# Fitting a nanobody to a mixed polar and hydrophobic surface

A surface that mixes aromatic, aliphatic and charged groups poses a chemical problem: a binder must cover the hydrophobic parts while finding partners for the polar groups it shields from water. Here the surface belongs to a macro domain-containing protein, and the binder is a nanobody.

Target sequence: MSAKRDIFVFGSNLAGRHGGGAARFALDNHGAVYGQGIGLQGNSYGIPTKDFYIETLPLDIIEDHVCSFKAFARQHDELTFYVTPIGCGLAGYKRPQIRPMFADMPSNCRFAETWDEAD

Starting nanobody: EVQLVESGGGVVQPGRSLRLSCAASGFTLHYYVVHWVRQAPGKGLEWIGNIASPDNANYNPSLKSLVTISRDDSTNTLYLQMNSLRAEDTAIYYCARIHIYRGEIIEVPPDYWGKGTLVTVSS

Backbone model:
Amino acid sequence: MSAKRDIFVFGSNLAGRHGGGAARFALDNHGAVYGQGIGLQGNSYGIPTKDFYIETLPLDIIEDHVCSFKAFARQHDELTFYVTPIGCGLAGYKRPQIRPMFADMPSNCRFAETWDEAD
Amino acid sequence: EVQLVESGGGVVQPGRSLRLSCAASGFTLHYYVVHWVRQAPGKGLEWIGNIASPDNANYNPSLKSLVTISRDDSTNTLYLQMNSLRAEDTAIYYCARIHIYRGEIIEVPPDYWGKGTLVTVSS
Repeated sequence: MSAKRDIFVFGSNLAGRHGGGAARFALDNHGAVYGQGIGLQGNSYGIPTKDFYIETLPLDIIEDHVCSFKAFARQHDELTFYVTPIGCGLAGYKRPQIRPMFADMPSNCRFAETWDEAD
Repeated sequence: EVQLVESGGGVVQPGRSLRLSCAASGFTLHYYVVHWVRQAPGKGLEWIGNIASPDNANYNPSLKSLVTISRDDSTNTLYLQMNSLRAEDTAIYYCARIHIYRGEIIEVPPDYWGKGTLVTVSS
């Protein structure tokens, strides 16, 4: 058996309080773990967009976490990652501010359809 | 430059307590998750835990009753409190900005490690 696992990539807070938006969807549907703010959890992956105090992260910090995500994805070609527009909900950023961070994604990463929605 | 510097190690008698510190520089602790890890002589790396939010810390279940992790954002410092120390707690203790999956350390560059602080529990 070698079927790839599908991983839902969502914007999180560092506290892992998955209370709304894509984080709540990941908790309810993809095995996200309450209390875990970063990384692989069930069939989901959290990229922080809010900090330890659940306040919006600066863009350069989000980009650093996106770089960690891309590095993780490169090392796990057995997984397929569906990337949502992290930081574009309650965190308040716009898709054009976030999308460039995902340049040069590994081939096992794909943009979710939610990127096509208006800001 | 990202740096993590552990301190507070030394020789301590069995049954005593010890508090380790991890001073972070080049980044702000509350933007990331930093973990405590230890390595006993001749053993592999053992994840101890992290603090994910002001009201939530995550611990290796085998160590949960022995340790408490806290942080002070005003000094950008992470702490590990260890109680009722035993000879088997002799190890080099590290703080690290790394990835953990199901209690296991996953190497995902760039990872940042301190140089470690040695704790020797001996009579």

Every structure here is predicted, and the binding outcomes are computed from those structures, not measured. Residues are numbered sequentially along each chain, not by an antibody scheme. Each step is compared with the parent sequence, the best design up to that point.

## Step 1: I106A/E107D

Given I106A/E107D, the model would expect diminished binding. In CDR3, Ile106 grazes target Phe72 and His76, whereas alanine makes no steady contact. Asp107 preserves the backbone hydrogen bond to target Gln75. Other contacts rearrange, and binder His30 loses its backbone hydrogen bond with target Phe52. Neither change can be blamed alone, and both are dropped.

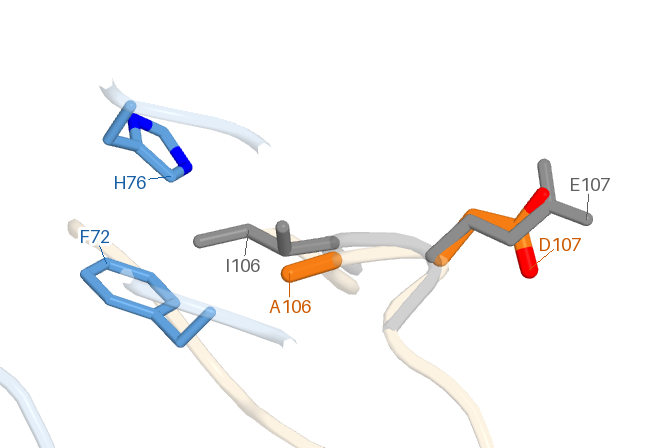
I106A/E107D near target Phe72 and His76, with old side chains gray, new ones orange and target residues blue. These views use one predicted model apiece and draw its polar contacts as dashes; a bond that most other predictions lack is treated as absent in the text.

## Step 2: Y31I/Y101M

The binder bearing Y31I/Y101M is predicted to stick far worse than the parent sequence. In CDR1, Tyr31 lies against target Asp51, Leu57, Pro58 and Ile61, while Tyr101 in CDR3 meets target Leu40. The variant cannot be placed reliably. Lost aromatic packing is a plausible cause, at either position or both.

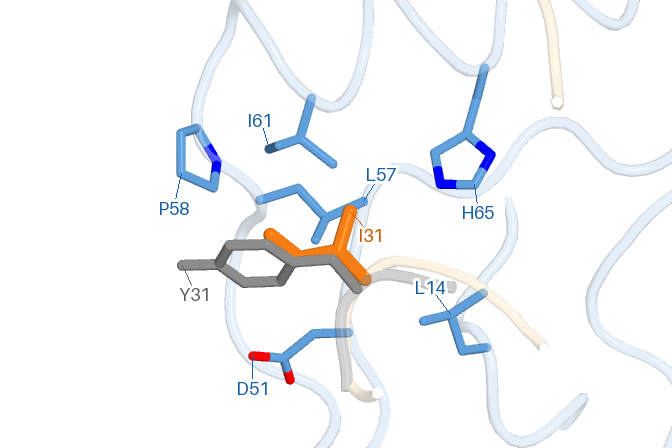
Y31I laid onto the parent pose, beside target Asp51, Leu57, Pro58 and Ile61.

## Step 3: Y32F/Y101H

With Y32F/Y101H, the modelled interaction is severely undermined, and no dependable pose emerges. Binder Tyr32 rests on target Ile61 and His65 and hydrogen-bonds to Asp64. Phenylalanine lacks the hydroxyl for that bond, while histidine at 101 offers target Leu40 a smaller, more polar ring. Either could matter.

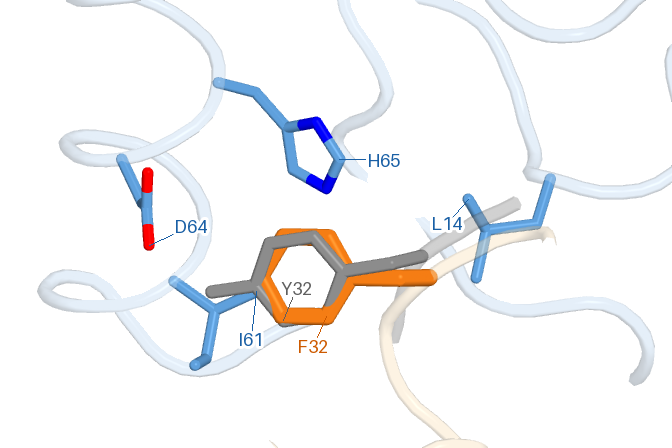
Y32F beside target Ile61, Asp64 and His65.

## Step 4: V33D/S53G

Given V33D/S53G, the model would expect improved binding. Binder Val33 contacts target Ile38, and Ser53 in CDR2 contacts target Ala15. Afterwards, Asp33 has no steady partner, Gly53 only brushes target Phe52, and binder Pro54 loses contact with that ring. These contacts do not explain the gain. Both changes enter the parent sequence.

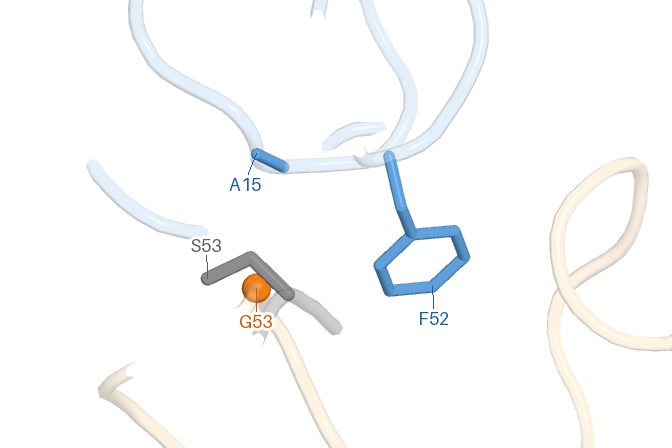
S53G beside target Ala15 and Phe52.

## Step 5: P54G

The binder bearing P54G is predicted to hold the target far less well than the parent sequence. Pro54 in CDR2 sits against target Tyr53, but the glycine variant has no reliable placement. Glycine removes both a hydrophobic ring and a backbone restraint, so packing and loop shape may suffer together.

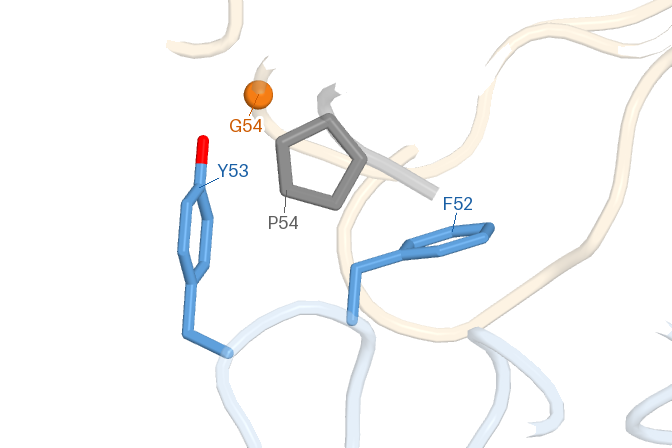
P54G beside target Phe52 and Tyr53.

## Step 6: G53I/H99K

Owing to G53I/H99K, the computed interaction is greatly weakened. Unlike glycine, Ile53 packs against target Phe52 and Tyr53, but the pose shifts and binder Pro54 loses Tyr53. In CDR3, His99 has no steady contact, and Lys99 merely grazes target Ser68. The branched isoleucine may displace its proline neighbour, although the added charge could also contribute.

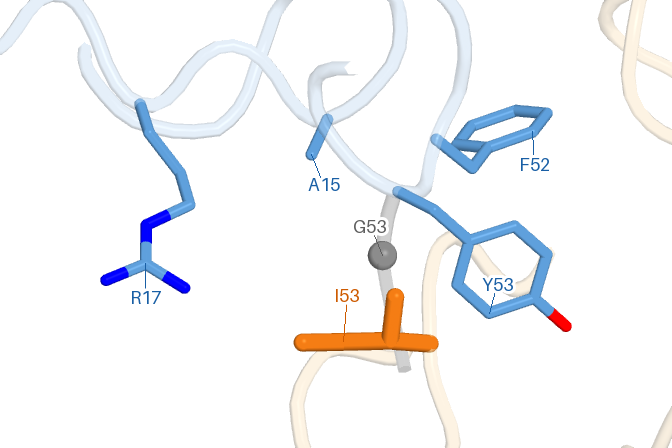
G53I among target Ala15, Arg17, Phe52 and Tyr53.

## Step 7: D33G

Given D33G, the model would expect weaker binding. Binder Asp33 has no steady contact, and glycine only skims target Ile38. Some contacts appear elsewhere, while binder His30 loses target Tyr53. The contacts give no clear explanation, though glycine may loosen CDR1. Asp33 stays.

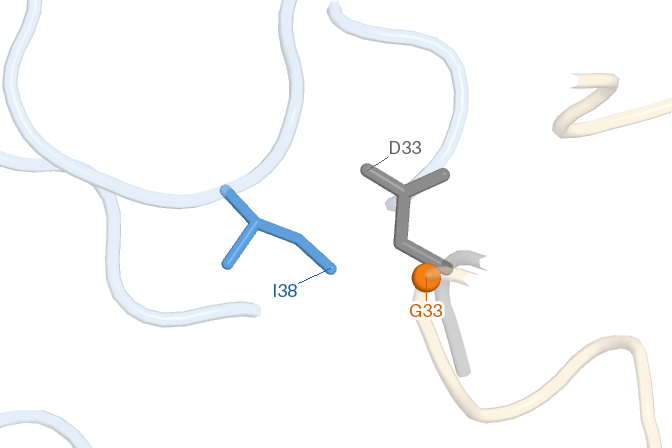
D33G beside target Ile38.

## Step 8: H30M

The binder bearing H30M is expected to stick less well than the parent sequence. His30 in CDR1 touches both Asp51 and Tyr53 of the target, whereas methionine keeps only Tyr53. A polar ring probably suits this combination of acidic and aromatic neighbours better than a flexible hydrophobic chain does.

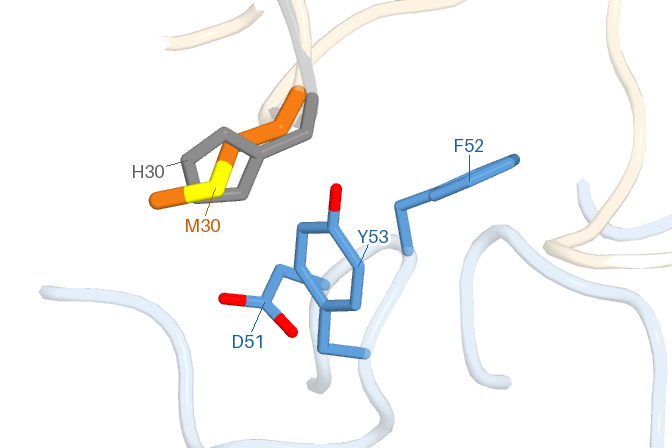
H30M beside target Asp51, Phe52 and Tyr53.

## Step 9: Y31N/N58G

With Y31N/N58G, the predicted interaction is undermined. Asn31 retains the tyrosine's contacts with target Leu57 and Ile61 and its backbone hydrogen bond to His65, but misses Pro58. Binder position 58 has no steady contact before or after. Reduced packing at 31 seems the likelier cause, although this pair does not isolate it.

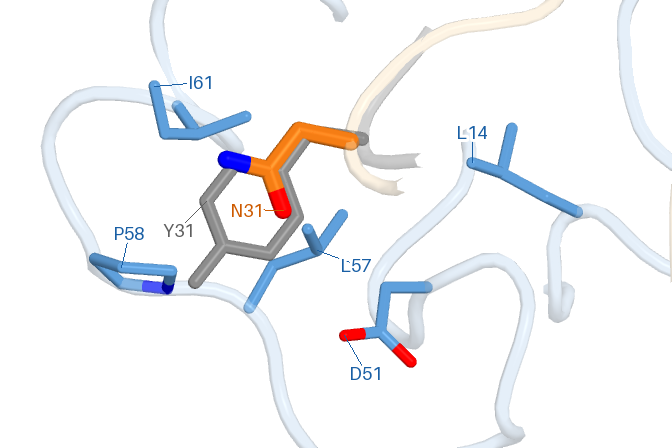
Y31N beside target Leu57, Pro58 and Ile61.

## Step 10: Y31E

Given Y31E, the model would expect greatly diminished binding. Binder Tyr31 covers the hydrophobic patch of target Leu57, Pro58 and Ile61, and the variant yields no trustworthy pose. A carboxylate is probably costly to bury there, especially with target Asp51 nearby.

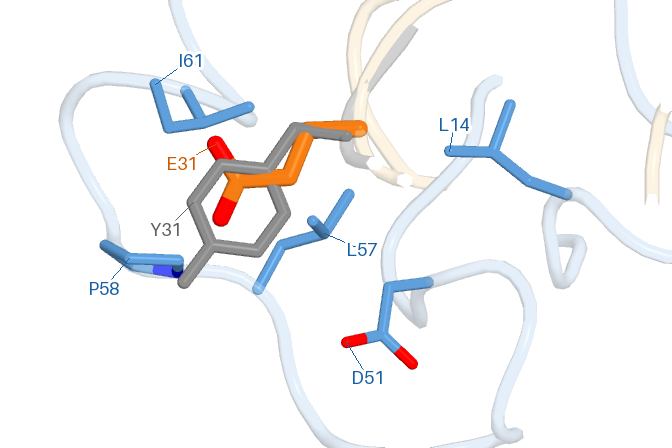
Y31E laid onto the parent pose, near target Asp51, Leu57, Pro58 and Ile61.

## Step 11: N58Y

The binder bearing N58Y is predicted to stick about as well as the parent sequence. Asn58 in CDR2 has no steady partner, whereas tyrosine reaches target Gly35, and binder Pro54 regains target Phe52. The extra contact apparently brings little net benefit, and Asn58 is retained.

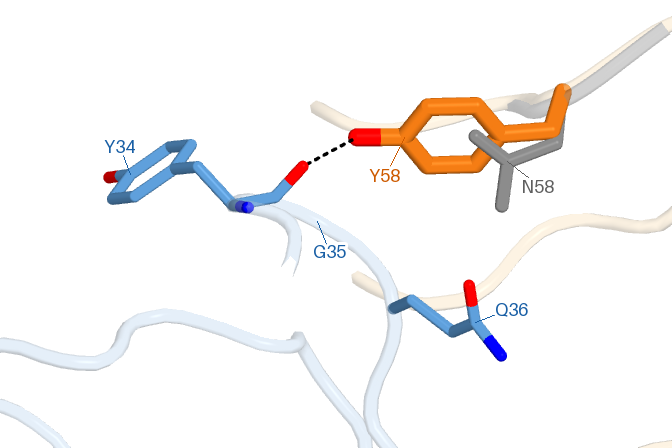
N58Y beside target Tyr34, Gly35 and Gln36.

## Step 12: Y32F/P54S

Owing to Y32F/P54S, the modelled interaction is sharply weakened, and the binder's placement becomes uncertain. The pair removes the hydroxyl that bonds to target Asp64 and the proline ring that meets target Tyr53. Since position 54 is already sensitive on its own, the cost of Y32F remains unresolved.

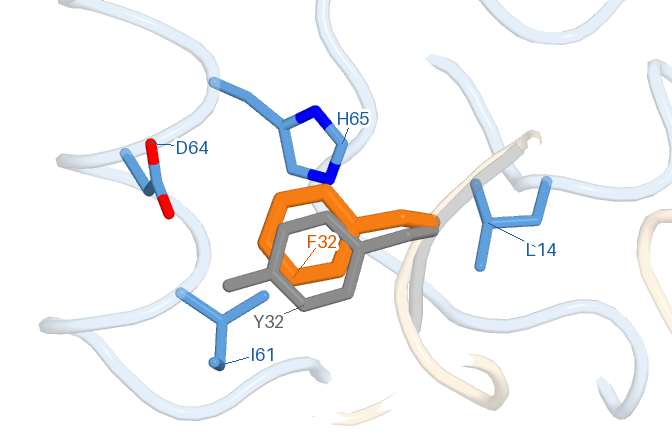
Y32F near target Leu14, Ile61, Asp64 and His65.

## Step 13: P109L/P110D

Given P109L/P110D, the model would expect stronger binding. In CDR3, Pro109 only brushes target Ala71 and Gln75, and Pro110 has no steady contact. Leu109 now makes a backbone hydrogen bond to Gln75, and Asp110 rests on Ala71. The pose shifts: binder His99 hydrogen-bonds to target Tyr45, binder Asn56 bonds to the backbone of target Ala15, and binder Pro54 meets target Phe52.

Replacing proline frees a backbone NH and relaxes local geometry, which may let the loop settle against the target helix. Both changes are carried forward, with shared credit.

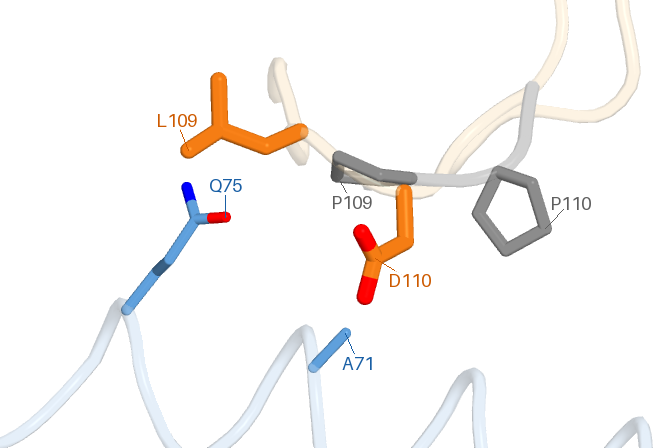
P109L/P110D beside target Ala71 and Gln75.

## Step 14: Y31P

The binder bearing Y31P is predicted to stick far worse than the parent sequence, and it cannot be positioned with confidence. Tyr31 supplies packing against target Leu57, Pro58 and Ile61, plus a backbone hydrogen bond to His65. Proline removes the aromatic ring and constrains the backbone, so it may disrupt both.

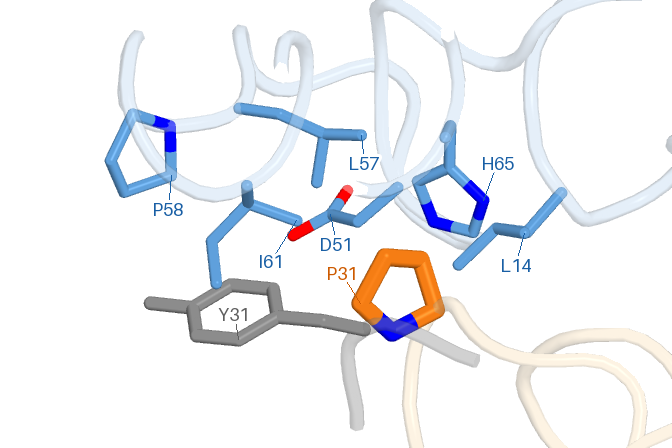
Y31P laid onto the parent pose, beside target Leu57, Pro58, Ile61 and His65.

## Step 15: D33W

Due to D33W, the computed interaction is reinforced. In the current parent sequence, Asp33 lies against target Ile38. Tryptophan extends across target Leu14, Gln36, Gly37 and Ile38 and hydrogen-bonds to the Leu14 backbone. Binder Ala52 gains target Phe52, while binder Asn56 loses its bond to target Ala15. The indole probably suits these loops because it combines a broad face with a hydrogen-bond donor. The change is kept.

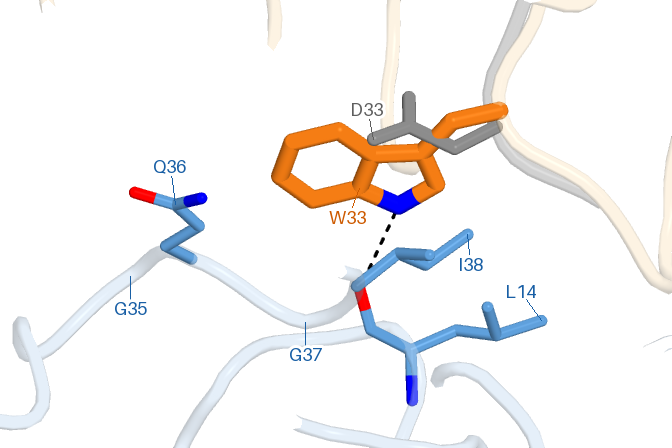
D33W among target Leu14, Gln36, Gly37 and Ile38.

## The resulting design: V33W/S53G/P109L/P110D

The best design combines steps 4, 13 and 15. It is predicted to bind far better than the start, and its interface is modelled with confidence.

Final nanobody: EVQLVESGGGVVQPGRSLRLSCAASGFTLHYYWVHWVRQAPGKGLEWIGNIAGPDNANYNPSLKSLVTISRDDSTNTLYLQMNSLRAEDTAIYYCARIHIYRGEIIEVLDDYWGKGTLVTVSS

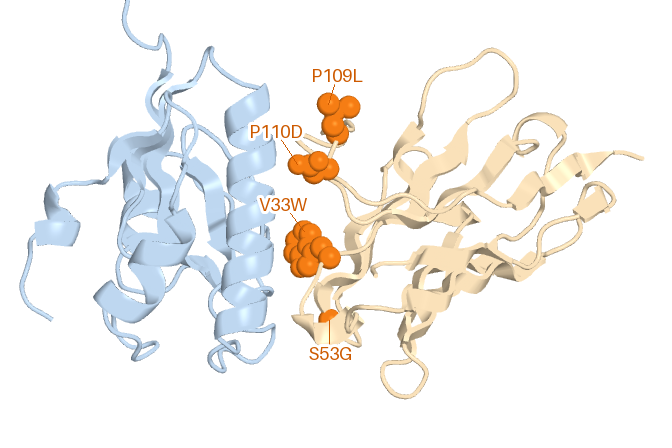
The final complex, with the target pale blue, the binder pale orange and side chains that differ from the start as orange spheres.

## What this target wants from a binder

The predictions favor an aromatic CDR1. Binder Tyr31 covers the target's Leu57, Pro58 and Ile61 patch, and binder Trp33 spans the loops around target Leu14 and Ile38. Rings with polar groups appear to suit the target's acids, with binder His30 bonding to Asp51 and binder Tyr32 to Asp64.

In CDR2, they favor proline at 54 against target Phe52 and Tyr53, probably with a small residue at 53. In CDR3, the favored design pairs Arg97 and Asp110 in salt bridges with target Asp64 and Arg74, respectively. It also sets Tyr101 against target Leu40, places Ile106 and Val108 on target Phe72, and offers backbone hydrogen bonds to target Gln75. No step isolates any one of these CDR3 contributions.

The predictions disfavor methionine at 30, glutamate or proline at 31, and glycine at 33 or 54. Paired changes also argue, less decisively, against bulk at 53, removal of the Tyr32 hydroxyl, replacement of Tyr101, and consecutive prolines at 109 and 110.